# An antibody Fv against a Micrococcales winged helix-turn-helix protein

Target sequence: MPEDTTLHVGRCVLDPVARELTCDGEPVQLSPRELQLAHLLMSHADRVVTRREALEAVWGSAARENVLDVYIRYLRARLGADAIATARGIGYRFLG

Starting Fv: VH: QVQLQESGPGLVAPSQSLSITCTVSGFSLSKNEMNWVRQPPGKGLEWLGMIDAYEFTFYNSALKSRLSISKDNSKSQVFLKMNSLHTDDTARYYCAREEGSEFYYWGQGTTLTVSS VL: DIVLTQSPASLSASVGETVTITCRASGNILDLLAWYQQKQGKSPQLLVYSSDNLADGVPSRFSGSGSGTQYSLKINSLQPEDFGSYYCQHSLDLPPTFGGGTKLEIK

The two are predicted to dock like this:
Amino acid sequence: MPEDTTLHVGRCVLDPVARELTCDGEPVQLSPRELQLAHLLMSHADRVVTRREALEAVWGSAARENVLDVYIRYLRARLGADAIATARGIGYRFLG
Amino acid sequence: QVQLQESGPGLVAPSQSLSITCTVSGFSLSKNEMNWVRQPPGKGLEWLGMIDAYEFTFYNSALKSRLSISKDNSKSQVFLKMNSLHTDDTARYYCAREEGSEFYYWGQGTTLTVSS
Amino acid sequence: DIVLTQSPASLSASVGETVTITCRASGNILDLLAWYQQKQGKSPQLLVYSSDNLADGVPSRFSGSGSGTQYSLKINSLQPEDFGSYYCQHSLDLPPTFGGGTKLEIK
């Protein structure tokens, strides 16, 4: 089947097979876990991904929630402050 | 019911290539990350690399130029290839499956001896 | 890459004693530290994950602790079956590096 796993959200395009993210046509270098988190959020860009849901998908059920918050800060530093919205008390939504 | 078993050549001469197979059961390789770890005799554990569900690979940087990991989802097999073997590559080689972020499931390992 | 430094490299202790093994990370690993036990001739077995959670079936005499860059594994009331080697490993990001190991010999 075709490689239609590519995700397009706002300014950002992610090819999960090639492990390549571009935003506004510019490559963005992410660590493996940053990319995994971005992939998860972009896959569900139509809704808020809960903090627990994101944490469990990337680091597992026993990891502390501050791990997620640190990696969201890393993503915002690379993508722009408005690339990811916080839903207070709930989680995060990728805007691109 | 999760099981992993490594099989390999046992003894190989220097400068030749290694190919080790990890055969798995009880889970799908298409949805799981697989890792390779080795342990020289009397020494510690050294992570070698991984392959994810999308067949992306990431390798130990010191060994990257000599390593290749691939898999065949339909045969439930993961493959480790290492070129240009040295006697220092003598070790027990393990495959392991992540559970969450930890290596919960390990094979029994297979010993490789590199000797002339 | 995050480097994990384990100490001591080897340790001898008597049955019934309490021992502590330490693991220092070269950067903050946000409590994503696991401990493995490896008995002679066997595969490693997960003991502790996320700094202080015991894996299923691990006796309560084992405990993990620590945060940031400093972590410890404590074994209370050593038993003869605790003989072997112990390794820490981080799982924050790739590569998931191991500590150098601690060999525990019981007299």

The site spans helical residues, including Pro32, Arg33, Trp59 and Tyr71, a strand bearing Arg19, and the Gly60–Arg64 loop. Antibody residues are marked HC (heavy chain) or LC (light chain) and numbered sequentially along each; unmarked residues are the target's.

Every structure and binding effect described here is computed, not measured. Each mutant is compared with the template, the best design so far.

## CDR-H2 and CDR-L3

What does HC F56N with LC S91N+D93S do? HC Phe56 lies against Arg19, LC Ser91 grazes Arg33 and Trp59, and LC Asp93 hydrogen-bonds to Ser31, Tyr71 and the Arg33 backbone.

Prediction: The mutant is far less likely to bind, by the model, and finds no reliable pose. Losing the ring or the carboxylate's hydrogen bonds could be responsible.

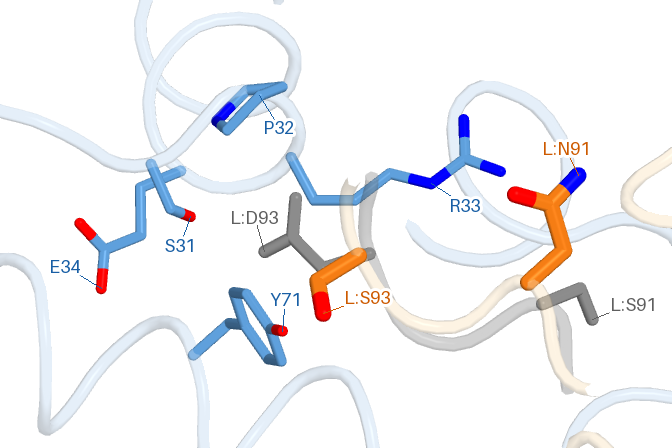
LC S91N+D93S overlaid on the template's pose near Ser31, Arg33 and Tyr71, with old side chains gray, new ones orange and target residues blue. Throughout, dashed lines are the polar contacts of just the one model drawn; some don't hold up in repeat predictions, and the text doesn't count them.

How does HC T57S with LC L94Y fare? HC Thr57 has no lasting target contact, and LC Leu94 rests on Pro32.

Prediction: Binding is modelled as much stronger, and this becomes the template. LC Tyr94 covers both Pro32 and Arg33, and the LC Ser91 backbone gains a hydrogen bond to Arg33. HC Ser57 makes no steady contact, so the broad aromatic ring is the likelier cause.

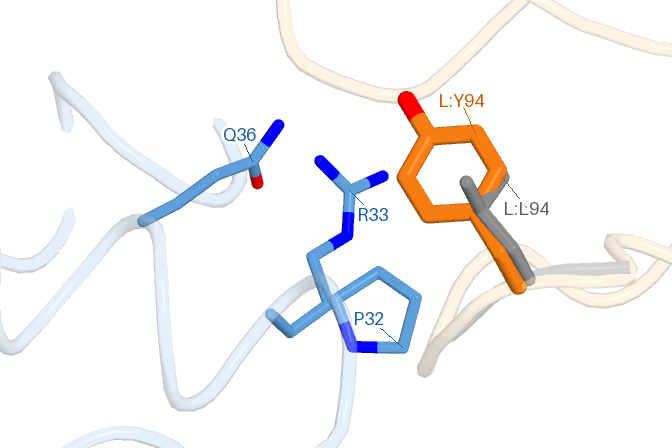
LC L94Y beside Pro32, Arg33 and Gln36.

What about HC D52N+F56W+G100N? In this template, HC Asp52 just brushes Arg19, HC Phe56 contacts Ala18 and Arg19, and HC Gly100 skims Trp59 and Gly60.

Prediction: The mutant is expected to be a stronger binder and is carried forward. HC Trp56 hydrogen-bonds to the Pro16 backbone and packs against Pro16, Arg19, Leu35, Gln36 and His39. HC Asn100 hydrogen-bonds to Ser61, while HC Asn52 only grazes Gln36. The larger indole and the new loop bonds may both help, despite a lost salt bridge from HC Glu98 to Arg33.

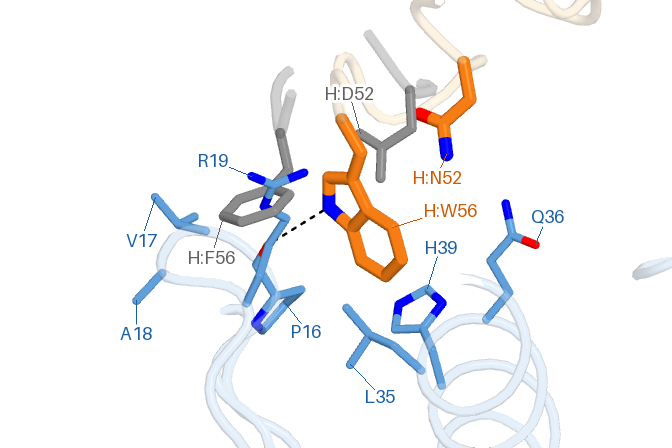
HC D52N+F56W with Pro16, Arg19, Leu35, Gln36 and His39.

What happens with HC F58V and LC Y94M? HC Phe58 and LC Tyr94 both sit on Pro32, the tyrosine also on Arg33.

Prediction: Binding is computed to be much weaker. Both replacements still touch Pro32, but LC Met94 misses Arg33, and the LC Leu92 backbone loses its bond to that arginine. Aromatic faces probably suit the proline ring better.

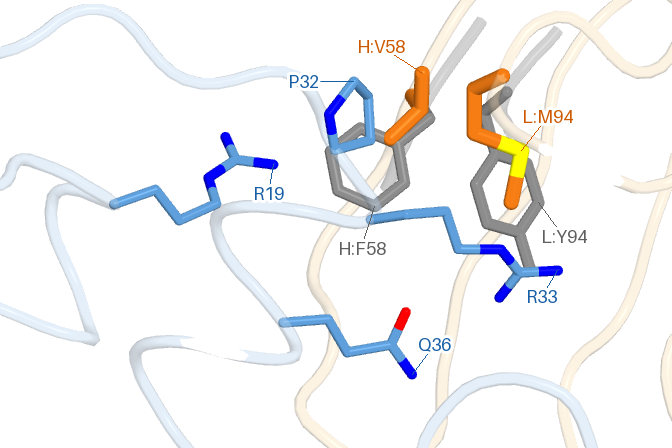
HC F58V and LC Y94M around Pro32 and Arg33.

What follows from HC E102A with LC S91G? HC Glu102 has no persistent target contact, and LC Ser91 bonds to Arg33 through its backbone.

Prediction: This mutant is more likely to bind, by the model, and becomes the template. LC Gly91 keeps the backbone bond, HC Glu98 pairs with Arg33, and HC Asn100 reaches Ala62. Neither substitution adds a contact itself, so the benefit may be indirect, from letting the loops settle.

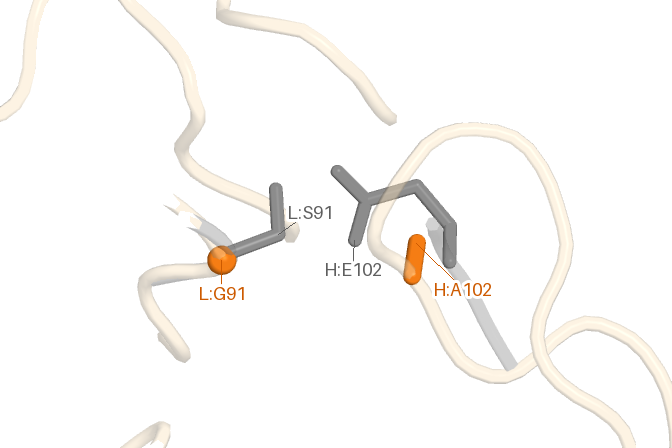
HC E102A and LC S91G, with no target residue near enough to draw.

## The patch from Pro16 to His39, and contacts beyond it

How does the interface respond to HC Y54S with LC D31M? HC Tyr54 leans on His39, and LC Asp31 forms a salt bridge with Arg64.

Prediction: Computed binding is about the same, so the template stays. HC Ser54 leaves His39, and LC Met31 touches Arg64 without pairing charges. Both original interactions appear dispensable.

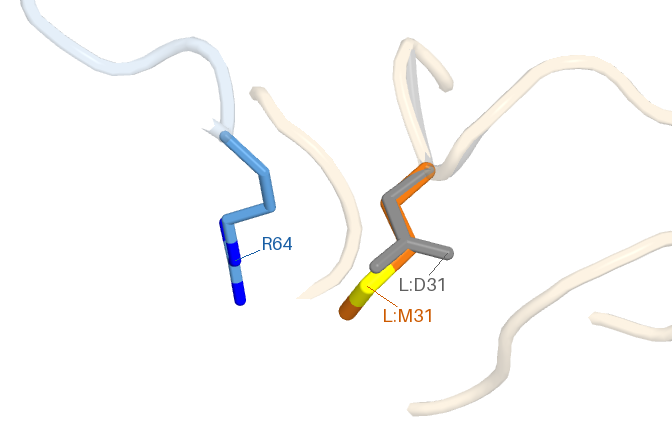
LC D31M next to Arg64.

What is the effect of HC W56L with LC G91S? HC Trp56 spans the patch from Pro16 to His39, and the LC Gly91 backbone bonds to Arg33.

Prediction: A much weaker binder is expected. The restored LC Ser91 keeps the backbone bond, but HC Leu56 only skims Pro16, Arg19 and Gln36. Leucine probably covers too little surface, and its side chain cannot donate a hydrogen bond.

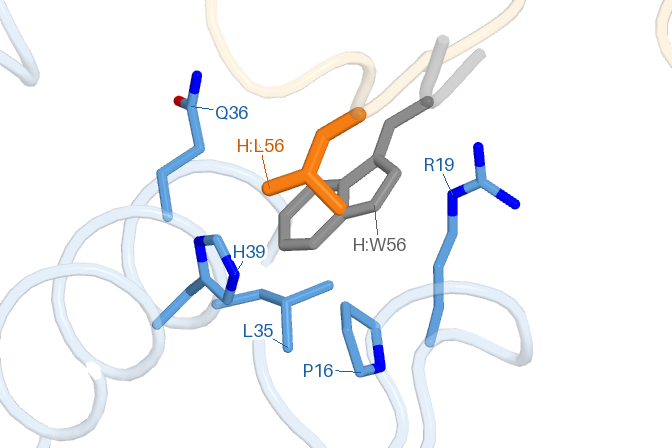
HC W56L facing Pro16, Arg19, Leu35, Gln36 and His39.

And HC W56I with LC D93Y? This replaces the same tryptophan and the aspartate that bonds to Ser31, Arg33 and Tyr71.

Prediction: By the model, binding is far less likely, with no dependable pose. Isoleucine may underfill the patch, and tyrosine may crowd a polar spot suited to a small carboxylate; the two effects cannot be separated.

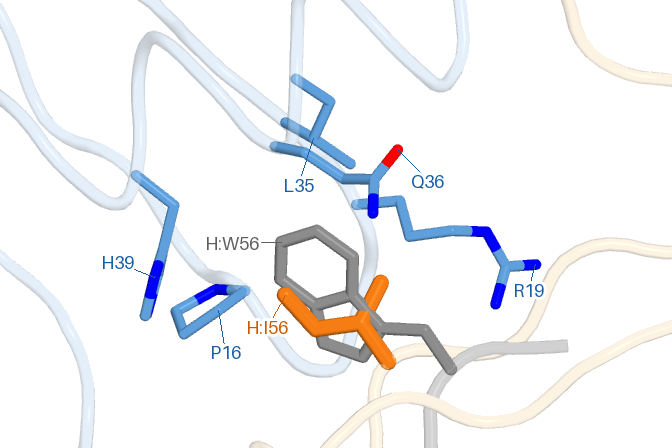
HC W56I with Pro16, Arg19, Leu35, Gln36 and His39.

## Around Arg33, Trp59 and the adjoining loop

What comes of HC Y54H+S101F with LC Y49F? HC Tyr54 touches His39, HC Ser101 hydrogen-bonds to Arg33 and the Trp59 backbone, and LC Tyr49 rests on Ala62.

Prediction: Modelled binding is much weaker. HC His54 and LC Phe49 keep their packing, but HC Phe101 scarcely reaches Arg33 or Trp59, and LC Tyr94 loses a hydrogen bond to Arg33. Trading a small hydroxyl for a bulky ring is the likeliest cause.

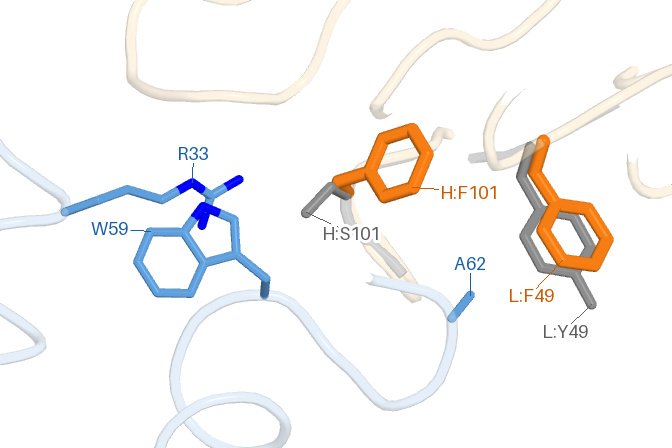
HC S101F and LC Y49F near Arg33, Trp59 and Ala62.

Where does LC S50R+Y94N lead? LC Ser50 touches Ala62, while LC Tyr94 covers Pro32 and Arg33 and hydrogen-bonds to the latter.

Prediction: The mutant is expected to bind much more weakly. LC Arg50 gains contacts along Ala62–Arg64 but brings positive charge close to Arg64, and LC Asn94 retains only Pro32. Repulsion and lost coverage could both contribute.

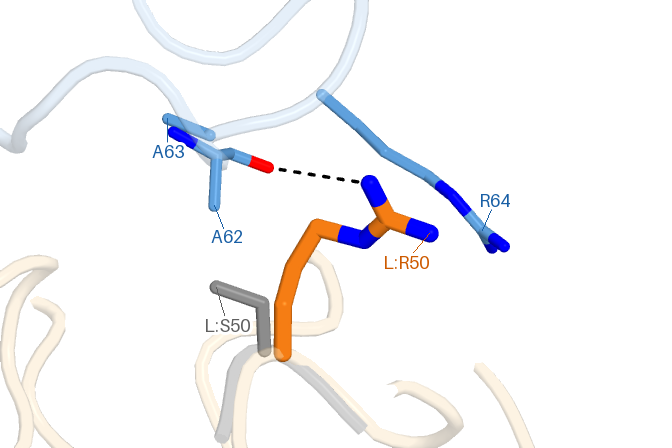
LC S50R alongside Ala62, Ala63 and Arg64.

What does HC Y54P+F58W change? HC Tyr54 contacts His39, and HC Phe58 contacts Pro32.

Prediction: Modelled binding is essentially unchanged, and the template is retained. HC Pro54 gives up His39, while HC Trp58 keeps Pro32 and adds Gln36. Either aromatic side chain seems adequate at HC 58.

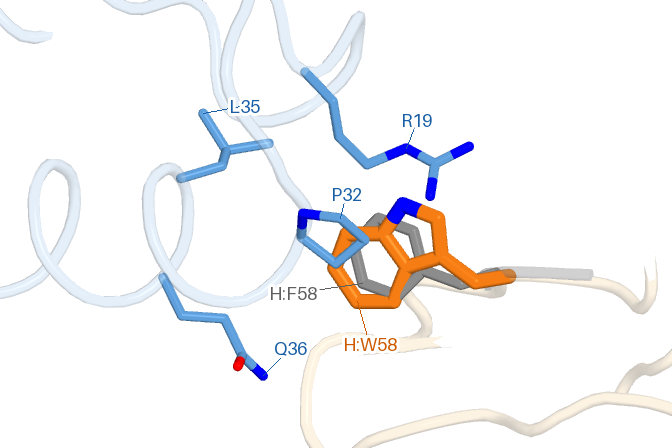
HC F58W near Pro32, Leu35 and Gln36.

How about HC Y54W+S101I with LC L92F? HC Tyr54 meets His39, and HC Ser101 bonds to Arg33 and Trp59. LC Leu92 bonds to that same pair through its backbone and packs against Tyr71.

Prediction: A far weaker binder is expected. HC Trp54 keeps His39, but HC Ile101 packs on Trp59 without hydrogen bonds, and LC Phe92 shifts a backbone bond from Trp59 to Tyr71. Added bulk plausibly disrupts the polar network around Trp59.

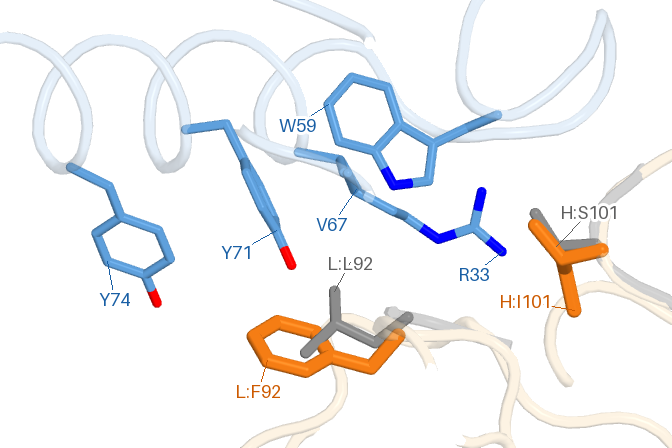
HC S101I and LC L92F among Arg33, Trp59, Val67 and Tyr71.

What results from LC L32Y+L92V? LC Leu32 nestles against Trp59, Ala63 and Val67, and LC Leu92 contacts Arg33, Trp59 and Tyr71.

Prediction: Computed binding is much weaker. LC Tyr32 keeps its packing and adds a bond to the Arg64 backbone, but LC Val92 loses Arg33 and Tyr71. Valine may be too short, or the tyrosine may displace its neighbours.

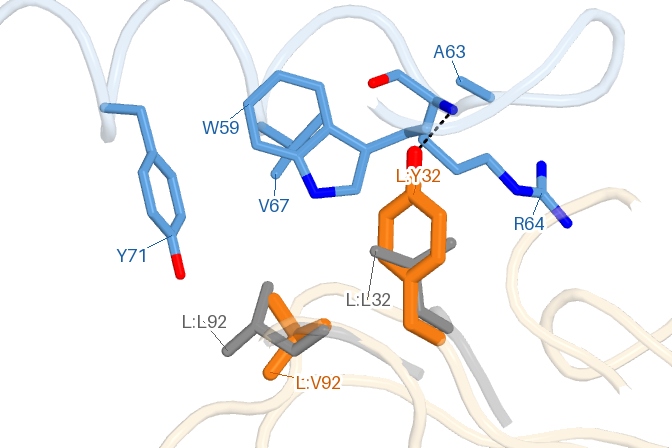
LC L32Y+L92V with Trp59, Ala63, Arg64, Val67 and Tyr71.

How does LC G91S+Y94R compare? Both original residues hydrogen-bond to Arg33, and the tyrosine also covers Pro32.

Prediction: The model makes this mutant less likely to bind. LC Ser91 preserves the backbone bond and LC Arg94 still touches Pro32, but its positive charge lies near Arg33. Repulsion, the missing ring and the returning serine may each play a part.

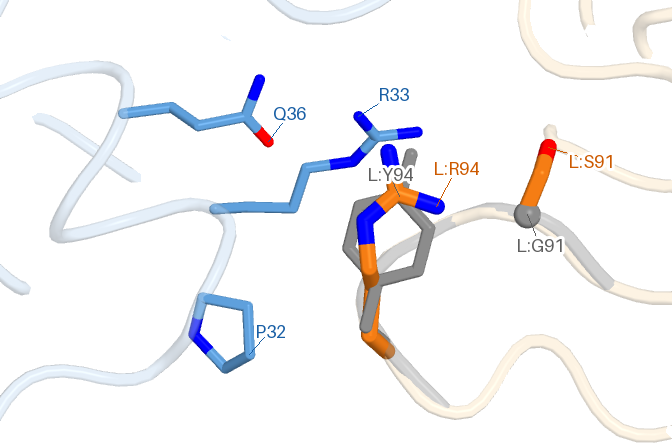
LC G91S+Y94R beside Pro32, Arg33 and Gln36.

What does HC Y54N+E98Q do? HC Tyr54 lies on His39, and HC Glu98 forms a salt bridge with Arg33.

Prediction: Expected binding hardly changes, and the template stands. HC Asn54 and HC Gln98 only graze their partners, suggesting that this salt bridge is also optional.

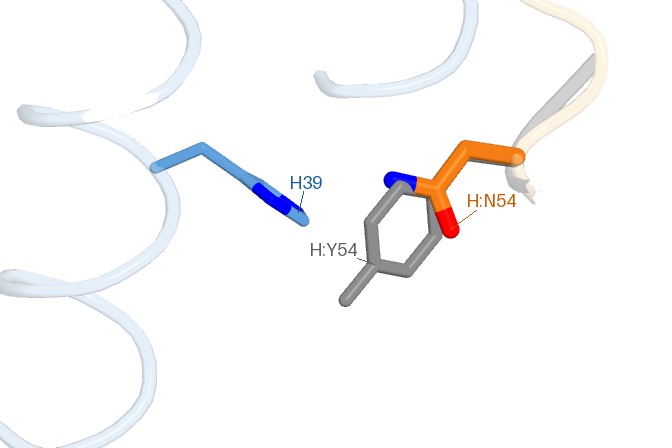
HC Y54N next to His39.

## What this target wants

The best design carries HC D52N+F56W+T57S+G100N+E102A and LC S91G+L94Y, and its predicted binding is much stronger than the starting Fv's.

Its sequence: VH: QVQLQESGPGLVAPSQSLSITCTVSGFSLSKNEMNWVRQPPGKGLEWLGMINAYEWSFYNSALKSRLSISKDNSKSQVFLKMNSLHTDDTARYYCAREENSAFYYWGQGTTLTVSS VL: DIVLTQSPASLSASVGETVTITCRASGNILDLLAWYQQKQGKSPQLLVYSSDNLADGVPSRFSGSGSGTQYSLKINSLQPEDFGSYYCQHGLDYPPTFGGGTKLEIK

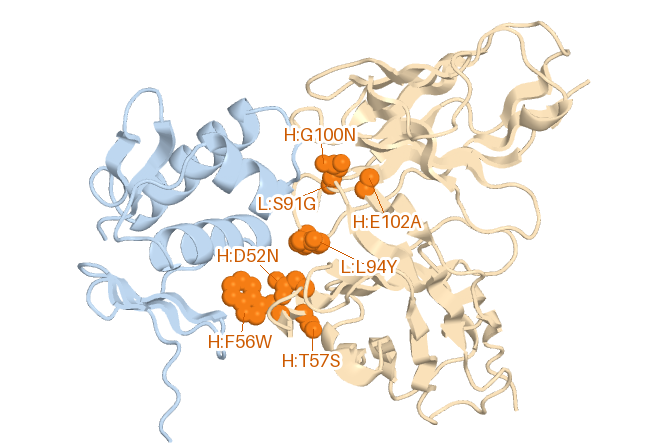
The final complex, with the target pale blue, the binder pale orange and side chains changed from the start as orange spheres.

No substitution was tested alone, so assignments to single positions are inferences. The predictions favor tryptophan at HC 56 across the Pro16–His39 patch, an aromatic at HC 58 on Pro32, and tyrosine at LC 94 over Pro32 and Arg33. They also favor compact hydrogen-bonding residues: HC Asn100 at the Ser61 loop, HC Ser101 at Arg33 and Trp59, and LC Asp93 at Ser31 and Tyr71. Leucines at LC 32 and LC 92 suit the nonpolar surface around Trp59 and Tyr71, and LC Gly91 with HC Ala102 is preferred as a pair.

HC 54 and the salt bridges from HC Glu98 and LC Asp31 appear open to change. The predictions argue against smaller side chains at HC 56, bulky hydrophobic ones at HC 101, losing the ring at LC 94, and placing positive charge beside Arg33 or Arg64.